The target is a DUF1367 family protein from Betaproteobacteria.

Target sequence: MPTVNLHRGDDGKLSGISERDQRAYAKFRKRLESLGDESIVFSWVEPRSGPYHRRFFAMVGQLFDMQEQFQDEEDLLCWLKVGAGHCDLVPGPHGKPVALPKSIKWAKLDQAEFEPVARSIWAFARSLHASRFLWPHLTDQQGASAIETFLAGFGE

Starting minibinder sequence: NDELSEKILRRLELFARRLSRRAAEFEEAVENGSDDDEIAYLRHRALTILSFIYISFSEKELKDFARSNPKFSPVYDMLKKAEKVLKEAR

Backbone model:
């Protein structure tokens, strides 16, 4: 679904933050003018800080490069979310609970909500359990070195 | 023993191939005049893989493995070429 980024000018009117956003907003405004008695559904969110979001996904990509347990970066991310507790527990088809990872997309979390989740993910990644799972062929010291080398590159 | 050597070879091949890919992305970014932040990020990403390989294996272990396993010799050459590119970067 396309997203349009808007800002409020000094005159109190909304406009796109880029030419692309302004064209999309103008198209939306035109649709509103043509509605008559029809209704339209739209949603809005406050955007997250791009730098924090981009940094987090860069970190996931680097961790993915350092391991062989997951063949898909999305599977690694889901595992990190579950390990950090960023998930809902639901009944599974065989009667045992199943963890469903929650979204961390910028449209659903602001920076104040996102930072604690990211911090919990990296705390889980530092755990002995996570290290042993990612690198069962390494000693505990080697696994700890791998995690700390990775995190040090991002100032964590 | 032969099974263990094949596991080590497959693991080293995976990480050496990843390292080589990231080093090539770094070289391309330098050649194309990408911004300094992107170049620094790409170099860091490659160096992290290199550091991880050396957490797992010493230089001597890699050399010895390359001498006793002809299939690894081209992988070892790939790793050393990528390392040289990253250490000689501006």
């Amino acid at each position: 679904m396309p997203t349009v980024n808007l800002h409020r000018g000094d005159d109190g009117k909304l406009s796109g933050i880029s030419e692309r956003d302004q064209r999309a907003y103008a198209k939306f405004r035109k649709r509103l003018e043509s509605l008559g008695d029809e209704s339209i559904v739209f949603s809005w969110v406050e955007p997250r800080s791009g730098p924090y979001h981009r940094r987090f996904f860069a970190m996931v990509g680097q961790l993915f490069d350092m391991q062989e347990q997951f063949q898909d970066e999305e599977d690694l991310l889901c595992w990190l979310k579950v390990g950090a507790g960023h998930c809902d527990l639901v009944p599974g088809p065989h009667g045992k609970p199943v963890a469903l990872p929650k979204s961390i997309k910028w449209a659903k979390l602001d920076q104040a909500e996102f930072e604690p989740v990211a911090r919990s993910i990296w705390a889980f990644a530092r755990s002995l359990h996570a290290s042993r799972f990612l690198w069962p062929h390494l000693t505990d010291q080697q696994g700890a070195s791998a995690i700390e080398t990775f995190l040090a590159g991002f100032g964590e | 023993n032969d099974e263990l050597s094949e596991k080590i070879l497959r693991r080293l091949e995976l990480f050496a191939r990843r390292l080589s890919r990231r080093a090539a992305e770094f070289e391309e970014a330098v050649e194309n005049g990408s911004d300094d932040d992107e170049i620094a990020y790409l170099r860091h990403r490659a160096l992290t893989i290199l550091s991880f390989i050396y957490i797992s294996f010493s230089e001597k272990e890699l050399k010895d493995f390359a001498r006793s396993n002809p299939k690894f010799s081209p992988v070892y050459d790939m790793l050393k070429k990528a390392e040289k590119v990253l250490k000689e970067a501006r």

All structures and binding outcomes here are computed by a model, and none has been measured.

## Trial 1

What does T48W, in the binder's second helix, do to the starting design?

Result: The model rates it far less likely to bind. Thr48 hydrogen-bonds to target Gln62 and rests against target Met66, whereas the variant cannot be placed reliably. Tryptophan is probably too bulky here. The starting design remains the template for further substitutions.

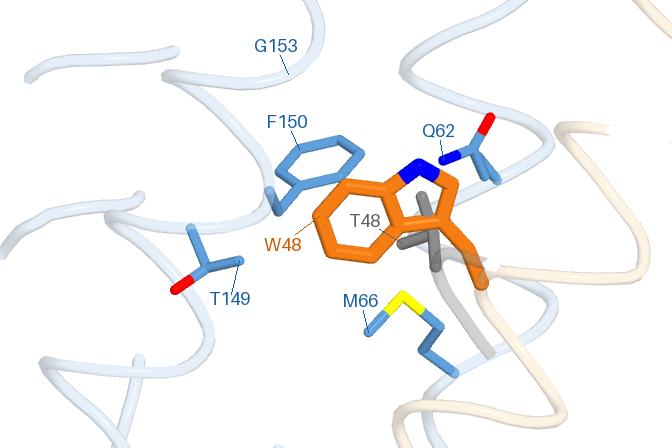
T48W near target Gln62 and Met66, with the old side chain gray, the new one orange and target residues blue. Dashes in these pictures mark polar contacts in a single prediction; the text goes by what most predictions agree on, which may be fewer bonds.

## Trial 2

How does F15L, in the first helix, fare?

Result: Predicted binding becomes far less likely, so the template stays. Phe15 lies against target Met66 and Gln67; with leucine, no dependable arrangement emerges. The broad ring may cover this surface better than a smaller, branched side chain.

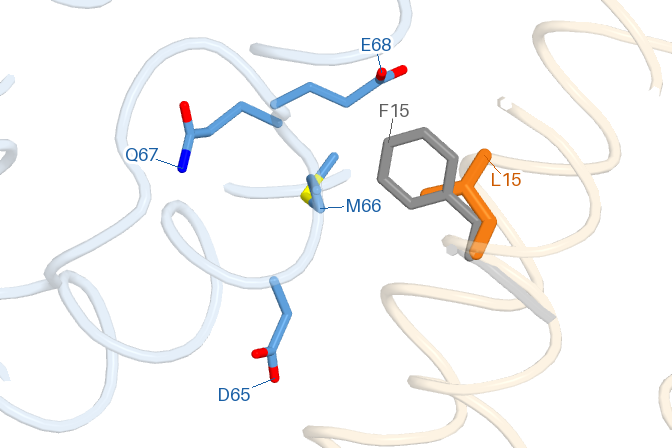
F15L beside target Met66 and Gln67.

## Trial 3

What follows from R45H in the second helix?

Result: This design is more likely to bind, by the model, and becomes the template. Arg45 forms a salt bridge with target Asp65 and a hydrogen bond to the target's Gly61 backbone. His45 instead hydrogen-bonds to Asp65, still touching target Gln62. Binder Arg18 gains a salt bridge to Asp65, while binder His44 and Thr48 reach target Phe154 and Phe150, respectively. The shorter side chain may let its neighbours settle closer.

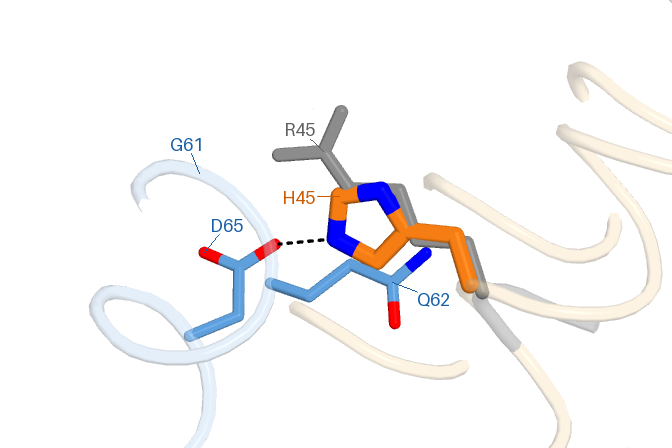
R45H with target Gly61, Gln62 and Asp65.

## Trial 4

What is the effect of F52L, further along that helix?

Result: The modelled likelihood of binding is about the same, and the template keeps Phe52. Leucine retains the ring's contacts with target Met66 and Trp135 but loses Ala146. Binder Tyr41 and Thr48 gain packing, which may compensate.

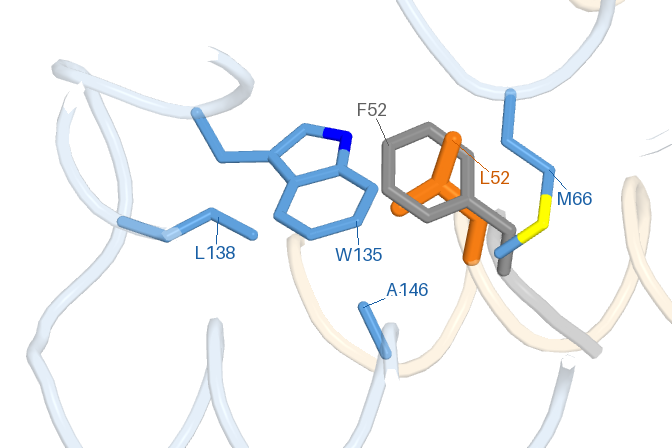
F52L among target Met66, Trp135 and Ala146.

## Trial 5

How does F52Q compare with the template?

Result: It is less likely to bind, according to the model, and is set aside. Of the ring's target partners, glutamine keeps only Met66. Binder His44 and Thr48 also lose hydrophobic contacts, though some new packing appears. A polar amide seems poorly suited to this greasy patch.

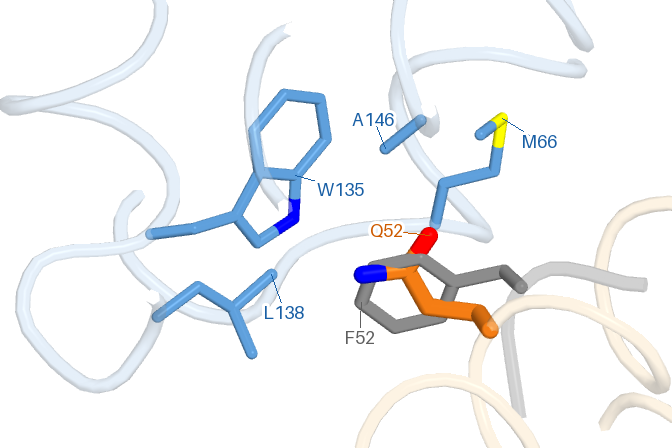
F52Q among target Met66, Trp135 and Ala146.

## Trial 6

What happens when R18N, in the first helix, accompanies F52Y?

Result: The pair makes binding far less likely in the model and is dropped. Arg18 pairs with target Asp65 and hydrogen-bonds to the target backbone at Phe64, Asp65 and Gln67. The variant has no trustworthy placement. Asparagine lacks arginine's reach and charge, while tyrosine brings a hydroxyl to a hydrophobic patch; either could be responsible.

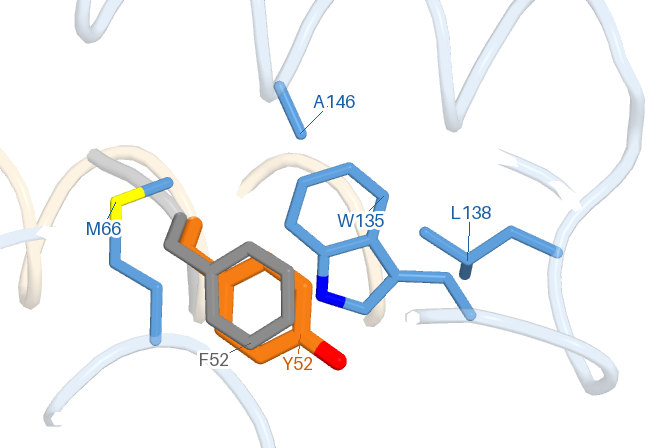
F52Y near target Met66, Trp135 and Leu138.

## Trial 7

And when R18Q accompanies F52Y?

Result: Again the prediction is a design far less likely to bind, with no settled position on the target. Glutamine is longer than asparagine but still cannot form Arg18's salt bridge. Since both trials include F52Y, neither isolates the cause. The template stands.

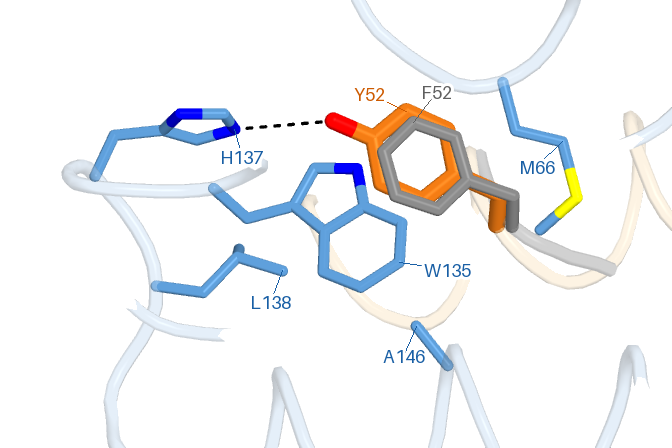
F52Y near target Met66, Trp135 and His137.

## Trial 8

What do T48H and I49K do together in the second helix?

Result: The computed chance of binding falls steeply, and neither is kept. In the template, Thr48 sits against target Gln62, Met66 and Phe150, and Ile49 against target Asp65. Although lysine could in principle pair with that aspartate, the model finds no convincing complex. Crowding at binder position 48 or lost hydrophobic packing at 49 could explain this.

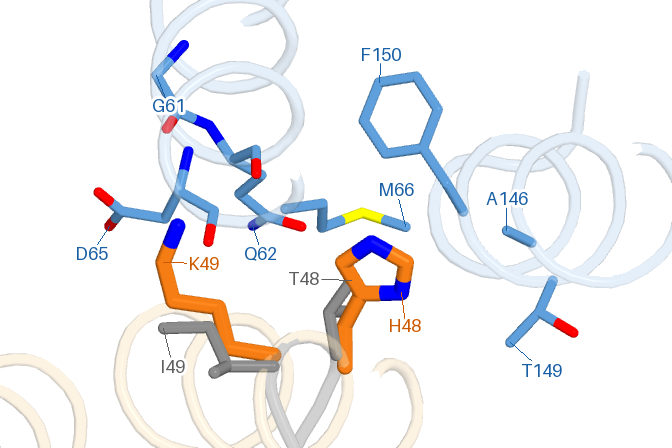
T48H and I49K, laid onto the earlier design's pose, near target Gln62, Asp65 and Met66.

## Trial 9

What comes of S51K in the second helix with Y76F in the fourth?

Result: By the model, the variant is more likely to bind, and both substitutions enter the template. Ser51 only grazes target Thr149, whereas the longer lysine lies against it. Binder position 76 has no lasting target contact before or after, and binder Thr48 loses target Phe150. The lysine's packing may help, but its contribution cannot be separated from that of Y76F.

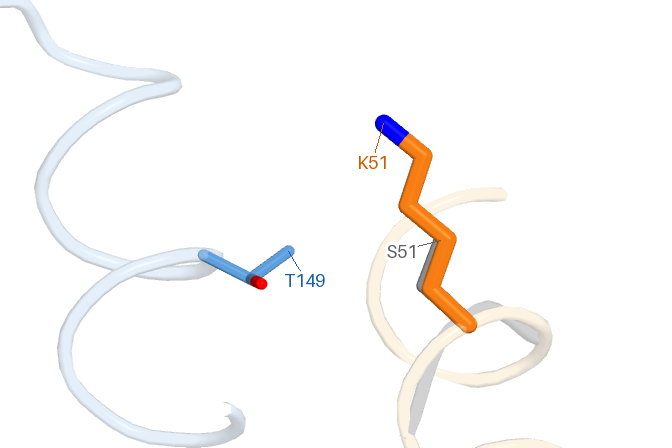
S51K beside target Thr149.

## Trial 10

How do R11Q and L14W, both in the first helix, fare?

Result: They leave the design far less likely to bind in the prediction, so the template holds. Gln11 hydrogen-bonds to target Glu68 and His137 but lacks Arg11's salt bridge to Glu68. Trp14 keeps leucine's contact with Glu68 and reaches target Gln71 and the Gln67 backbone. Meanwhile, binder Arg18 loses its hydrogen bonds to the target backbone. These losses apparently outweigh the new contacts.

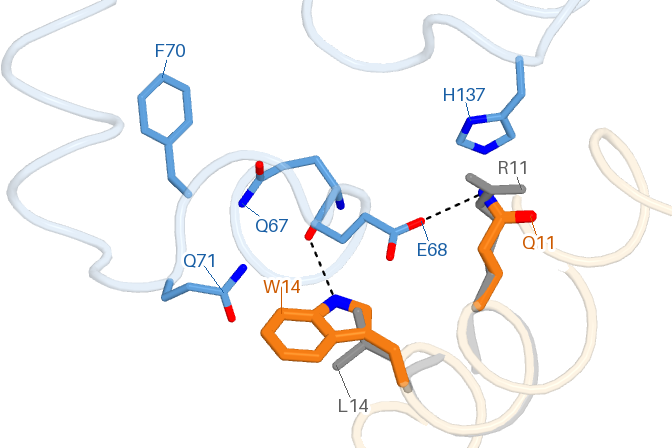
R11Q and L14W near target Gln67, Glu68 and His137, with the old binder laid onto the new pose.

## Trial 11

What does F52E do?

Result: Binding is far less likely, the model indicates, and Phe52 stays. Its packing against target Met66, Trp135 and Ala146 gives way to an uncertain placement. Burying a negative charge among those nonpolar side chains is probably costly.

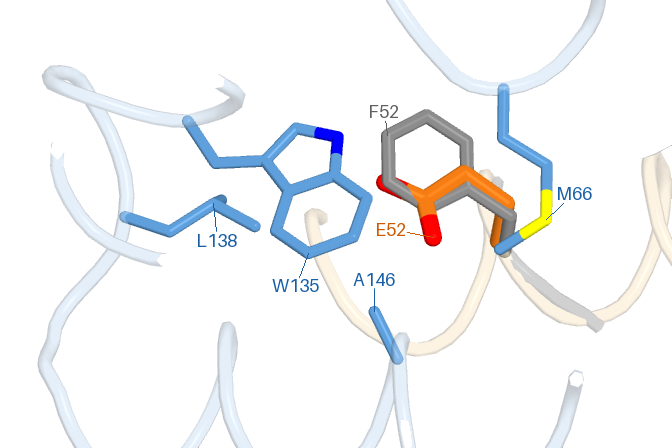
F52E, laid onto the earlier design's pose, among target Met66, Trp135 and Ala146.

## Trial 12

What is the combined effect of R11I, I49V, K51R and F52Y?

Result: The model judges this variant far less likely to bind and cannot position it reliably. R11I removes the charge that pairs with target Glu68, while the others alter side chains facing target Asp65, Thr149 and Trp135. No single substitution can be blamed, and the template is unchanged.

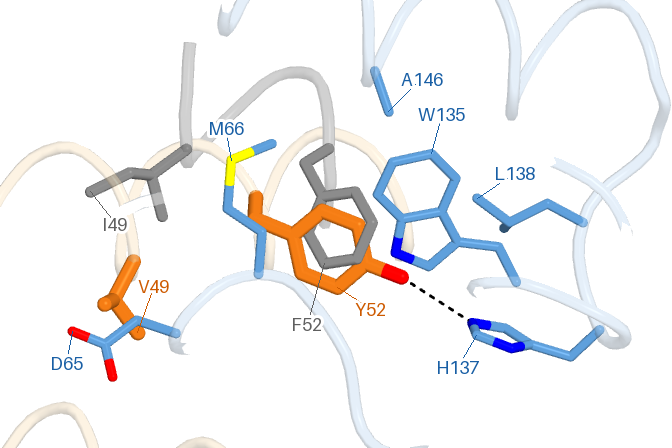
F52Y and I49V near target Asp65, Met66 and Trp135.

## Trial 13

What happens with N32S, H44N, I49L and F57V together?

Result: Predicted binding becomes more likely, and all four join the template. In the second helix, Asn44 trades histidine's contact with target Phe154 for hydrogen bonds to target Gln62 and the Gly153 backbone. Leu49 keeps target Asp65 and adds Met66, while binder Tyr41 picks up Phe154. Binder positions 32, in the first helix, and 57, in a loop, make no persistent target contact. The second-helix changes offer a plausible explanation, though none is tested alone.

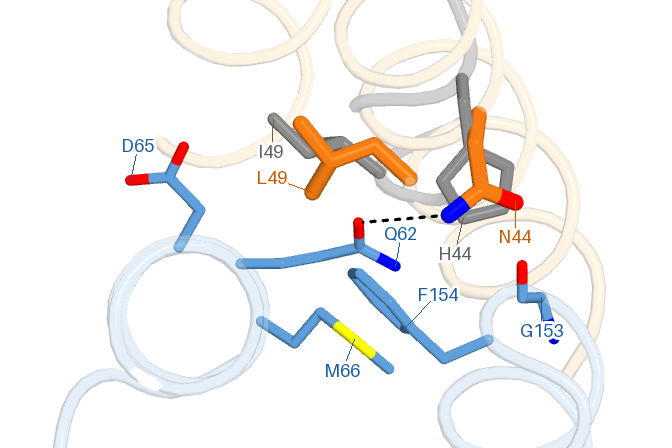
H44N and I49L with target Gln62, Asp65, Met66 and Gly153.

## Trial 14

How does R18L fare on its own?

Result: The design is far less likely to bind, by the model, so the template retains Arg18. Leucine still touches target Asp65 but forms neither the salt bridge nor the backbone hydrogen bonds. Binder Asn44 and Thr48 also lose their hydrogen bonds to target Gln62, suggesting that the arginine steadies the wider interface.

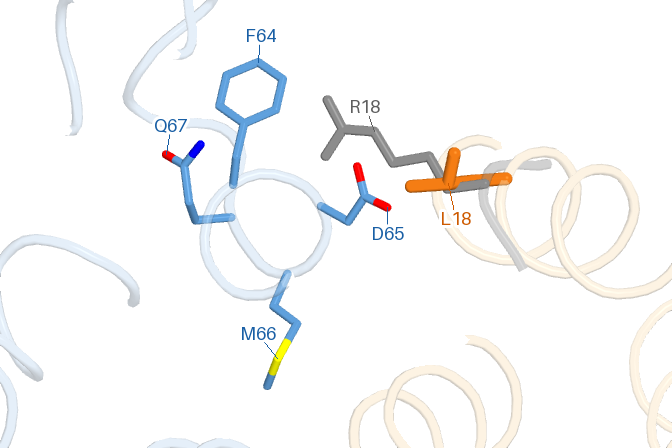
R18L beside target Phe64, Asp65 and Gln67.

## Trial 15

What follows from H45R, K51S, L62I and K71E?

Result: The model finds binding less likely, and the template stays. Arg45 regains its salt bridge to target Asp65, but Ser51 scarcely reaches target Thr149, and binder Tyr41 and Asn44 lose contacts. Binder positions 62 and 71, in the third and fourth helices, have no consistent target partners. The outcome agrees with trials 3 and 9 without isolating either reversal.

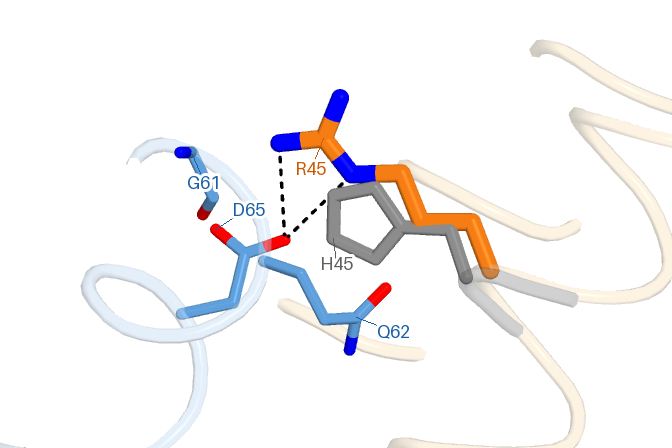
H45R with target Gly61, Gln62 and Asp65.

## What the target wants

The best design comes from trial 13 and carries N32S, H44N, R45H, I49L, S51K, F57V and Y76F. It is predicted to be far more likely to bind than the start, with a confidently modelled interface.

Final sequence: NDELSEKILRRLELFARRLSRRAAEFEEAVESGSDDDEIAYLRNHALTLLKFIYISVSEKELKDFARSNPKFSPVFDMLKKAEKVLKEAR

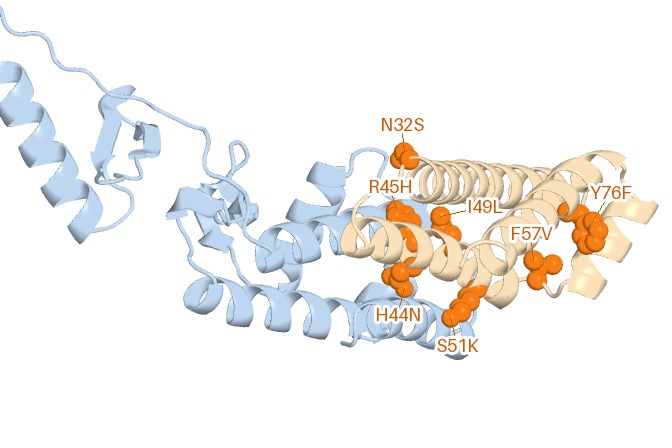
The final complex, with the target pale blue, the binder pale orange and side chains that differ from the start as orange spheres.

On the binder's first helix, the predictions favor arginine at 18 to grip target Asp65 and the nearby backbone, and phenylalanine at 15 against target Met66 and Gln67. Binder Arg11 pairs with target Glu68, though it is never varied alone.

On the second helix, they favor a hydrophobic phenylalanine or leucine at 52, a small threonine at 48 and histidine over arginine at 45. Asn44, Leu49 and Lys51 have support only within combinations. The predictions discourage bulk at 48, glutamine or glutamate at 52, leucine at 15 and the loss of arginine at 18.